The target is a cytochrome from Enterobacteriaceae.

Target sequence: MTNETKPLTDFDQMMKDLSAENKPVEFGKYTFYVRPMTVAEYNIHTENDDKLSRDEETIFRCTMNKDGSQMFTNIEQVKLLNVQLRRVLIGNIAHLTLYIDPAVFEKK

Starting nanobody, numbered sequentially along the chain: QVQLQESGGGLVQAGGSLRLSCAVSGITVSELIVYWYRQAPGKQRELVAIITTKGIIDYADSAKGRFTISRDNTKNTVYLQMDNLKPEDTAVYYCNAQDTYHAYWGQGTQVTVSS

The predicted pose of the binder on its target:
């Protein structure tokens, strides 16, 4: 058997390809797609002390269509979502964001 | 009325450079969070770079070390300098901007990197 590591390129490319896809989020019969916040967006999020607007803005930025385009073009669309859907979306965005590369945090 | 106009795309050989511009009208560019996205055929549109209203910058891993986002407030324009271009950078590049209430998109500019 081989304990030799594969060339960094093959495995790293596969992991990069897999991590590049936006995460599907099921809500009833509908599927939404989310991405994690960037470090810059995370700073905006954590500096906003208004919990409601903070979450609405992050949902606005990080909820995508299947093709990767931004789902919402106006924040008022986010404000129309029911509470359960908002919680599901923000929870999944936050969860994905928790897996940020440690090197990103050192820029604080 | 806010409008974004991308320019600077084109055909370039691998290892080359291009500078994309996103000219903003209808609002002061420093009031916007500005993103560059790209979309290759058959792929999802992916984030490349961001500059916030306070000038905080971040890059996708694929862009780090090769691409530089910048903002020129006097020209009301955001740039994406792309160096050491690779065939996998071939995509339509989109400028996206957001104020507190609205998101705006440009029409996109094609970047093609030949090997």
């Amino acid at each position: 058997m081989t304990n030799e590591t594969k060339p960094l390129t093959d495995f790293d490319q596969m992991m990069k390809d897999l991590s590049a896809e936006n995460k599907p989020v099921e809500f009833g019969k509908y599927t939404f797609y989310v991405r994690p916040m960037t470090v810059a967006e995370y700073n905006i999020h954590t500096e906003n002390d208004d919990k409601l607007s903070r979450d609405e803005e992050t949902i606005f930025r990080c909820t995508m269509n299947k093709d990767g385009s931004q789902m919402f073009t106006n924040i008022e669309q986010v404000k129309l979502l029911n509470v359960q859907l908002r919680r599901v979306l923000i929870g999944n965005i936050a969860h994905l964001t928790l897996y940020i590369d440690p090197a990103v945090f050192e820029k604080k | 009325q806010v409008q974004l106009q991308e320019s600077g795309g084109g055909l370039v050989q691998a290892g080359g450079s291009l500078r994309l511009s996103c000219a903003v009208s209808g609002i002061t560019v420093s009031e916007l969070i500005v993103y560059w996205y790209r979309q290759a055929p058959g792929k999802q549109r992916e984030l490349v770079a961001i500059i916030t209203t306070k000038g905080i910058i971040d890059y996708a891993d694929s862009a780090k070390g090769r691409f530089t986002i910048s903002r020129d407030n006097t020209k009301n324009t955001v740039y994406l300098q792309m160096d050491n271009l690779k065939p996998e950078d071939t995509a339509v590049y989109y400028c996206n901007a957001q104020d507190t209430y609205h998101a705006y998109w440009g029409q996109g500019t094609q970047v093609t990197v030949s090997s």

None of these binders has been made or assayed, so all structures and binding effects are predictions.

## Variant 1

The nanobody first receives p.Thr28Ser + p.Lys54Gly + p.Gly55Asp. Its Lys54, in CDR2, forms a salt bridge with target Glu47, while neighbouring Gly55 and CDR1 Thr28 have no lasting contact with the target.

The variant comes out behind in the prediction, leaving the starting design as the incumbent, the best so far. No reliable bound structure emerges. Removing a positive charge and adding a negative one near Glu47 may be responsible, though the substitutions are not tested separately.

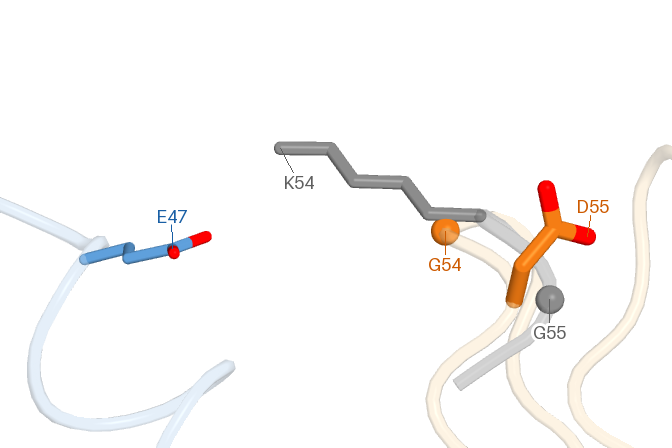
Substitutions p.Lys54Gly + p.Gly55Asp are overlaid on the earlier pose near target Glu47, with old side chains gray, new ones orange and target residues blue. Only one of the repeated predictions is pictured each time, with dashes for its possible hydrogen bonds; the text counts only contacts that most of the models share.

## Variant 2

In CDR2, p.Ile56Trp enlarges a side chain that rests against Ala40 on a target helix.

This is a predicted gain, and Trp56 joins the incumbent. The tryptophan keeps the Ala40 contact and extends to target Asn43 and Ile44. Alanine's small side chain probably leaves room for the broad indole ring to lie along the helix.

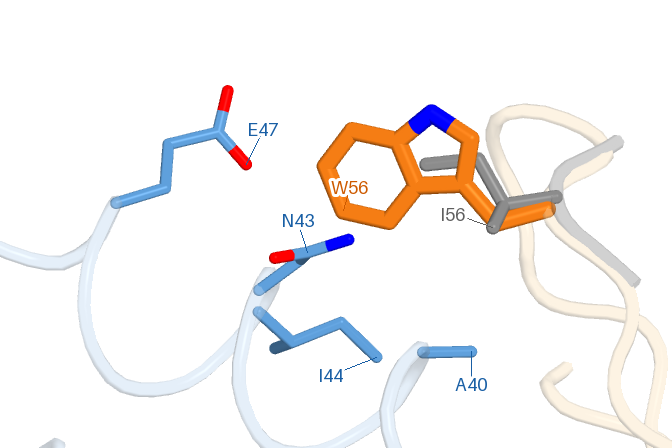
Substitution p.Ile56Trp is shown with target Ala40, Asn43, Ile44 and Glu47.

## Variant 3

The combination p.Thr100Lys + p.Tyr101Ser + p.His102Asn rewrites part of CDR3. Binder Thr100 grazes target Glu57, Phe60 and Ile75. Binder Tyr101 leans on Ile75 and shares a backbone hydrogen bond with it, while His102 hydrogen-bonds to target Asn74.

A large predicted loss follows, with no dependable placement of the nanobody. Serine could in principle keep the backbone bond but cannot replace an aromatic surface, which is one possible explanation.

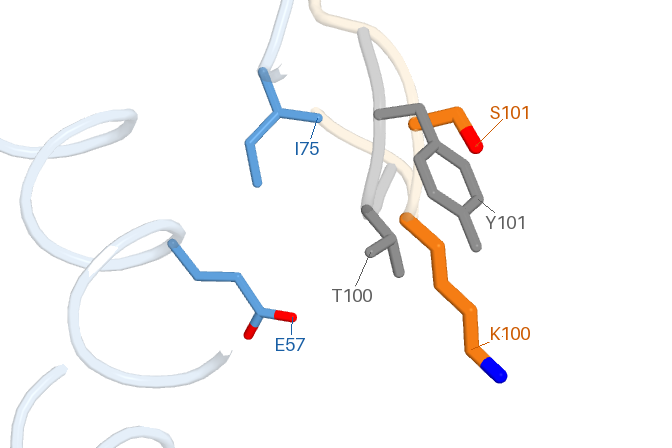
Substitutions p.Thr100Lys + p.Tyr101Ser are overlaid on the earlier pose beside target Glu57 and Ile75.

## Variant 4

With p.Asp58Tyr + p.Gln98Gly + p.Asp99Lys, both CDR2 and CDR3 change. Binder Asp58 nestles against target Thr38, Val39 and Ala40, hydrogen-bonding to the threonine and to the backbone of the others. Binder Gln98 hydrogen-bonds to target Gln70, and Asp99 brushes target Phe60.

By the model, this variant is far less likely to bind, and its position is uncertain. Lost hydrogen bonds, a more flexible loop and a reversed charge could each contribute.

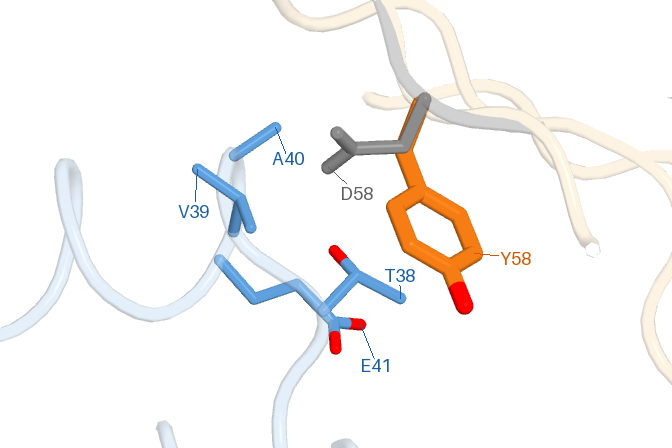
Substitution p.Asp58Tyr is overlaid on the earlier pose at target Thr38, Val39, Ala40 and Glu41.

## Variant 5

Substitution p.Gln98Phe exchanges the CDR3 glutamine that hydrogen-bonds to target Gln70 for an aromatic residue.

The predicted gain is large, and Phe98 is carried forward with Trp56. The ring lies against target Phe60, Arg61 and Gln70, suggesting that covering an aromatic neighbour and the carbon stems of polar side chains outweighs the lost bond. In the binder's framework, Tyr37 gains a hydrogen bond to target Arg35 and contact with Met64, and Gln44 gains a bond to the backbone of target Asn22.

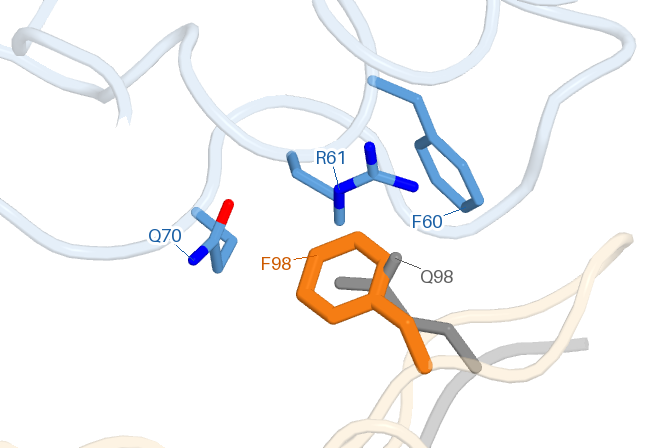
Substitution p.Gln98Phe is shown among target Phe60, Arg61 and Gln70.

## Variant 6

In CDR3, p.Ala103Gly removes a methyl group. The alanine touches target Phe60 and Thr73, and its backbone hydrogen-bonds to that of Thr73.

The change is predicted to be damaging. Glycine keeps the backbone bond but loses the packing, so even this small side chain appears to fill useful space. Added loop flexibility may also carry a cost.

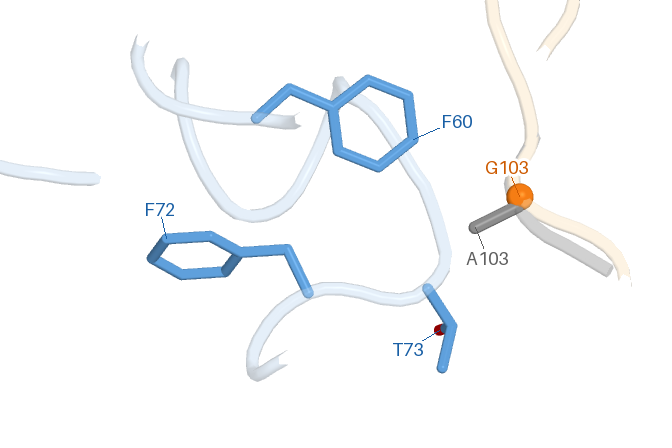
Substitution p.Ala103Gly is shown beside target Phe60, Phe72 and Thr73.

## Variant 7

Next comes p.Thr52Val + p.Trp56Tyr + p.Phe98Glu. In the incumbent's CDR2, Thr52 sits against target Ala40 and Ile44, while Trp56 now only skims Ala40. Binder Phe98 covers target Phe60, Arg61 and Gln70.

The variant falls far behind in the prediction and yields no trustworthy complex. Glutamate might pair with Arg61, but it removes the ring that proved favorable in variant 5. That is a likely cause, although the accompanying substitutions may share the blame.

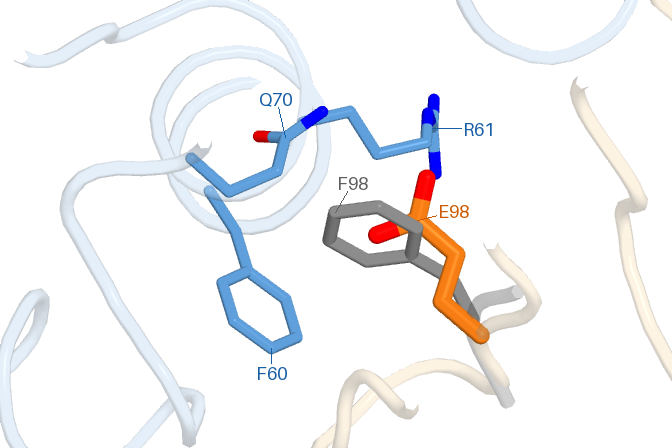
Substitution p.Phe98Glu is overlaid on the earlier pose among target Phe60, Arg61 and Gln70.

## Variant 8

On its own, p.Phe98Trp puts a larger aromatic group where the binder meets target Phe60, Arg61 and Gln70.

The result is a large predicted loss, without a convincing bound arrangement. Aromatic character alone seems insufficient here: the indole may be too bulky, or differently shaped from the space a phenyl ring occupies.

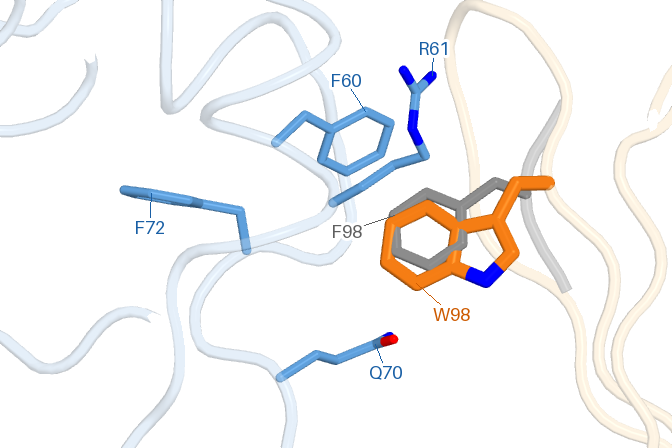
Substitution p.Phe98Trp is shown with target Phe60, Arg61, Gln70 and Phe72.

## Variant 9

Substitution p.Asp58Glu lengthens the CDR2 acid that hydrogen-bonds to target Thr38 and the backbone of Val39 and Ala40.

It is predicted to be severely damaging. Glutamate retains those bonds but no longer packs against Ala40, which binder Ile50 now touches. Farther away, the framework contacts gained in variant 5 disappear. Accommodating the extra methylene may shift the whole nanobody, so preserved local bonds can conceal a poorer overall fit.

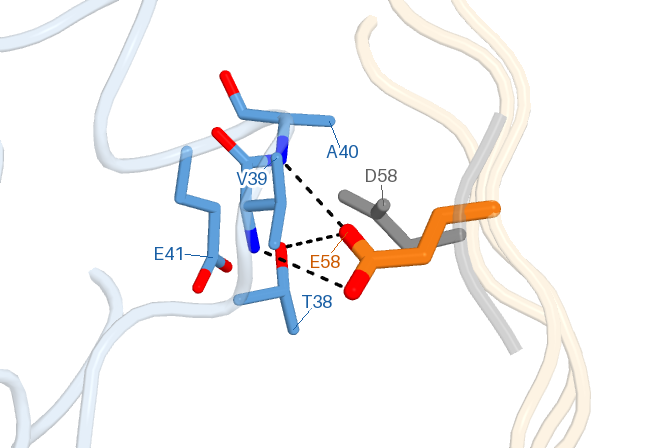
Substitution p.Asp58Glu is shown at target Thr38, Val39, Ala40 and Glu41.

## Variant 10

This variant combines p.Tyr35Val + p.Asp99Ser + p.His102Phe. In CDR1, Tyr35 lies against target Glu41 and hydrogen-bonds to it. Binder Asp99 and His102 lightly touch target Phe60, with the histidine also skimming target Thr73 and Asn74.

The model rates binding as much less likely and cannot place the nanobody reliably. Valine lacks tyrosine's reach and hydroxyl, which may matter, but its effect cannot be separated from the CDR3 changes.

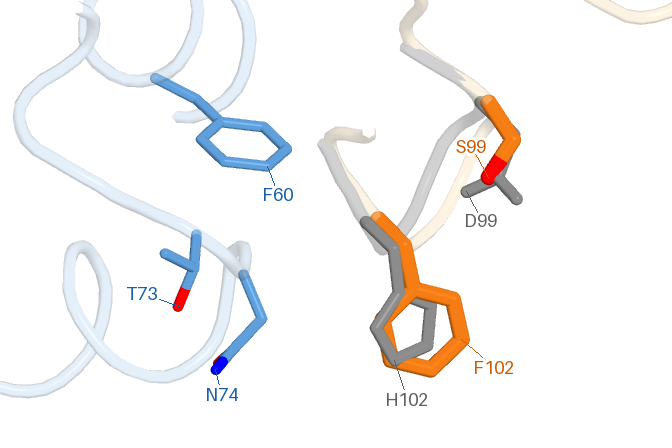
Substitutions p.Asp99Ser + p.His102Phe are overlaid on the earlier pose near target Phe60, Thr73 and Asn74.

## Variant 11

With p.Asp99Phe, a hydrophobic ring replaces a CDR3 acid that has only glancing contact with target Phe60.

The prediction shows a heavy loss and no well-defined complex. So slight an original contact does not explain this; a bulky residue might disturb the loop that positions binder Phe98.

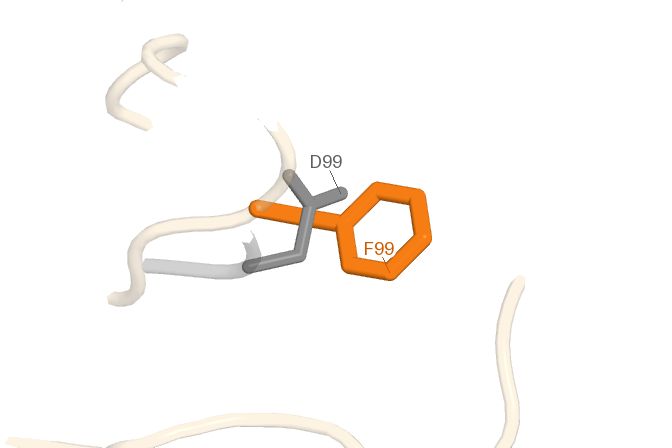
Substitution p.Asp99Phe is overlaid on the earlier pose, with no target residue near enough to draw.

## Variant 12

In CDR2, p.Ile50Glu replaces a branched hydrocarbon side chain lying against target Thr38 and Glu41.

This variant comes out far behind in the prediction, with its binding geometry unresolved. A carboxylate here would probably be partly shielded from water and close to the like charge of Glu41, both unfavorable conditions.

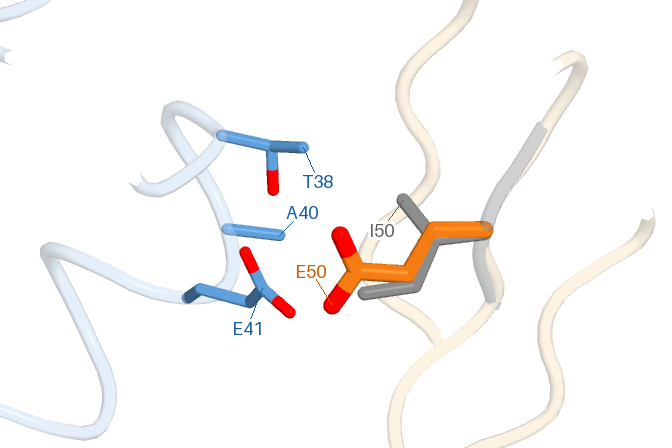
Substitution p.Ile50Glu is overlaid on the earlier pose beside target Thr38, Ala40 and Glu41.

## Variant 13

Substitution p.Asp58Tyr now appears alone, replacing the binder aspartate that engages target Thr38, Val39 and Ala40.

The predicted loss is large. Tyrosine merely rests on Thr38, and the local hydrogen bonds vanish along with the framework contacts gained in variant 5. Target Val39 and Ala40 begin a helix, where exposed backbone NH groups suit a carboxylate. Together with the glutamate result, this suggests that both aspartate's chemistry and its length matter.

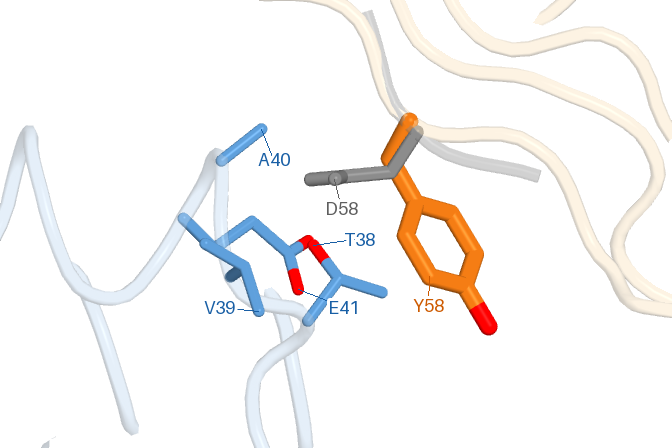
Substitution p.Asp58Tyr is shown with target Thr38, Val39, Ala40 and Glu41.

## Variant 14

Here the substitutions are p.Ile50Leu + p.Thr100Lys + p.His102Asn. Binder Ile50 contacts target Thr38 and Glu41. In CDR3, Thr100 grazes target Glu57, Phe60 and Ile75, and His102 brushes target Phe60, Thr73 and Asn74.

The set is predicted to be tolerated, with no clear advantage, so the incumbent stays. Leu50 keeps only the Thr38 contact, Lys100 remains peripheral, and both Asn102 and the backbone of binder Tyr101 hydrogen-bond to Asn74. Since these CDR3 substitutions also occur in variant 3, suspicion there shifts toward p.Tyr101Ser, although the backgrounds differ.

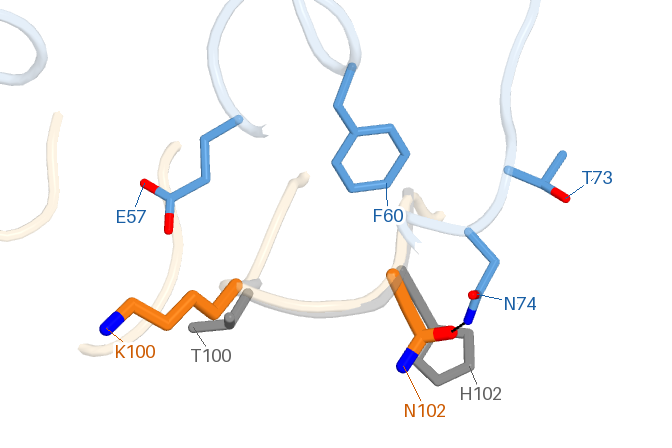
Substitutions p.Thr100Lys + p.His102Asn are shown near target Glu57, Phe60, Thr73 and Asn74.

## Variant 15

Substitution p.Trp56Tyr puts a smaller, hydroxyl-bearing ring at a CDR2 position that only skims target Ala40 in the incumbent.

By the model, the variant is less likely to bind. Tyrosine contacts target Ala40 and Asn43 and hydrogen-bonds to Glu47, yet binder Tyr37 and Gln44 lose their respective bonds to target Arg35 and Asn22. The closer local contact may come at the expense of the framework's fit.

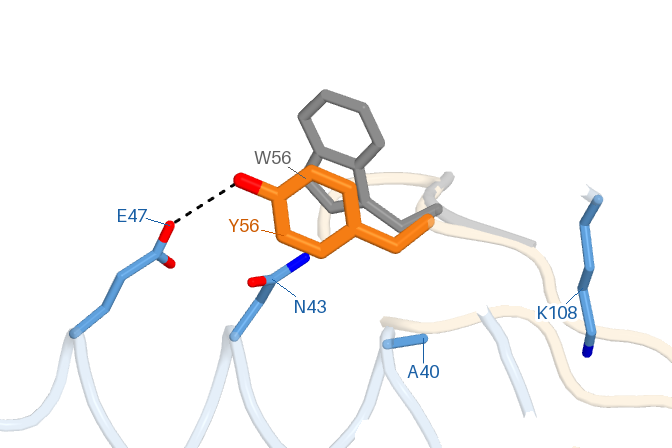
Substitution p.Trp56Tyr is shown with target Ala40, Asn43, Glu47 and Lys108.

## Variant 16

In CDR3, p.His102Asp introduces an acid where histidine lightly touches target Phe60, Thr73 and Asn74.

A steep predicted loss results, with no credible bound structure. Similarly sized asparagine is tolerated within variant 14, so the negative charge is the likelier problem, though the contacts do not reveal why.

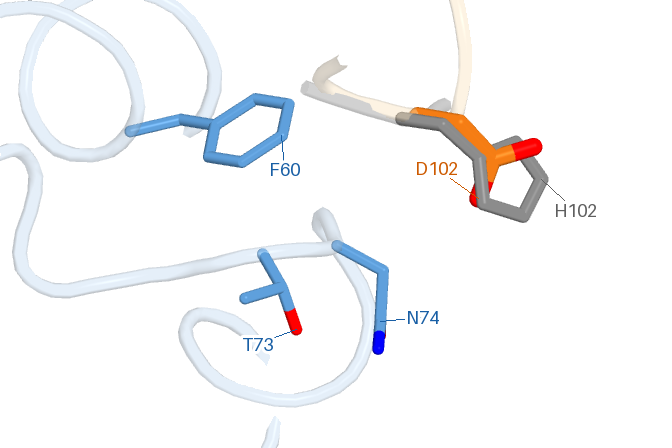
Substitution p.His102Asp is overlaid on the earlier pose beside target Phe60, Thr73 and Asn74.

## Variant 17

This variant carries p.Ile50Leu + p.Asp99Thr + p.Thr100Lys. Binder Ile50 lies against target Thr38 and Glu41. Binder Asp99 and Thr100 both graze target Phe60, and the threonine also brushes target Glu57 and Ile75.

It comes out ahead in the prediction and becomes the incumbent. Lys100 now packs against Glu57, Thr99 still just reaches Phe60, and Leu50 contacts Thr38. Removing the adjacent acid may help lysine approach the target's glutamate. That fits the neutral result of variant 14, which retains Asp99, but no single substitution can be credited.

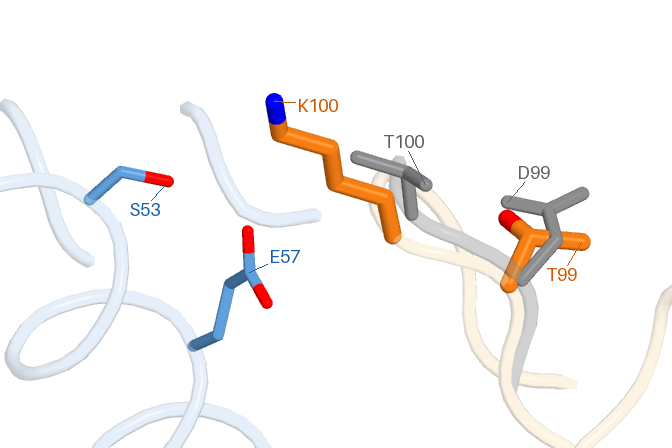
Substitutions p.Asp99Thr + p.Thr100Lys are shown near target Ser53 and Glu57.

## Variant 18

The combination p.Ile33Asp + p.Trp56Tyr + p.Ala103Gln alters every CDR. Binder Ile33 contacts target Ile44 and Arg61, and Trp56 now spans target Ala40, Asn43, Ile44 and Glu47. Binder Ala103 sits against target Phe60 and Thr73, sharing a backbone bond with the latter.

The set is predicted to be strongly damaging, and the incumbent stands. Even so, Asp33 forms a salt bridge with Arg61, Tyr56 hydrogen-bonds to Glu47, and Gln103 adds contact with target Gln70 and a bond to the backbone of target Phe72. Against this, binder positions 33 and 56 lose Ile44, binder His102 loses a bond to target Asn74, and framework Trp105 loses Thr73. The new polar contacts may not repay the cost of shedding water and losing hydrophobic packing.

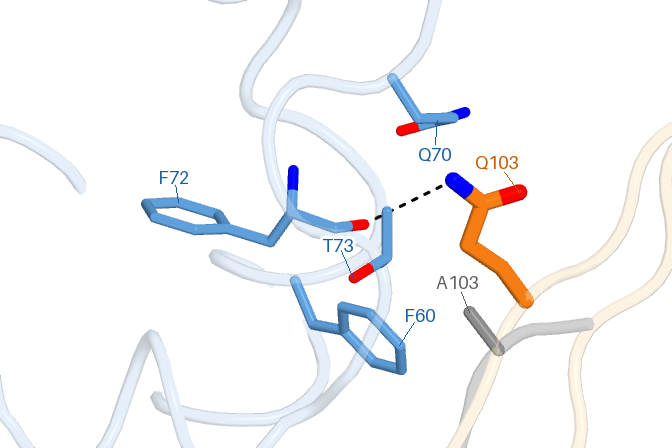
Substitution p.Ala103Gln is shown among target Phe60, Gln70, Phe72 and Thr73.

## The resulting design

The best design is variant 17, which carries p.Ile50Leu + p.Ile56Trp + p.Gln98Phe + p.Asp99Thr + p.Thr100Lys relative to the starting nanobody. Its predicted gain over the start is large, and its interface is modelled with confidence.

Final sequence: QVQLQESGGGLVQAGGSLRLSCAVSGITVSELIVYWYRQAPGKQRELVALITTKGWIDYADSAKGRFTISRDNTKNTVYLQMDNLKPEDTAVYYCNAFTKYHAYWGQGTQVTVSS

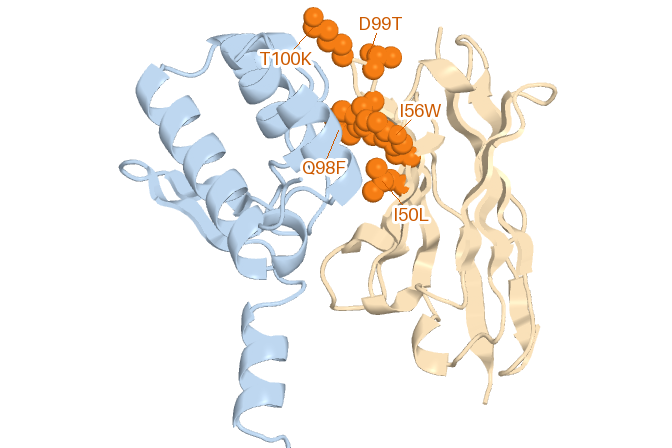
The whole final complex shows the target in pale blue and the binder in pale orange, with side chains that differ from the start as orange spheres.

## What this target wants from a binder

The predictions favor aromatic side chains sized to their sites. The clearest is phenylalanine at binder position 98, against target Phe60, Arg61 and Gln70, where tryptophan fares much worse. At position 56, along the target helix from Ala40 to Glu47, tryptophan is preferred to isoleucine or tyrosine. Small residues matter too: the model favors Asp58 at the start of that helix and Ala103 against target Phe60 and Thr73.

Binder position 50 appears to suit an aliphatic residue and position 102 a neutral polar one, while Thr99 and Lys100 are favored as a set with Leu50. The predictions also support keeping binder Ile33, Tyr35, Lys54 and Tyr101, facing target Ile44, Glu41, Glu47 and Ile75 respectively, though that evidence comes only from combined substitutions.

The model disfavors acids at binder positions 50 and 102, a bulky ring at 99, longer side chains at 58 and glycine at 103. It also tends to disfavor designs in which framework Tyr37 and Gln44 lose their bonds to target Arg35 and Asn22, even when the substituted residue gains a hydrogen bond of its own.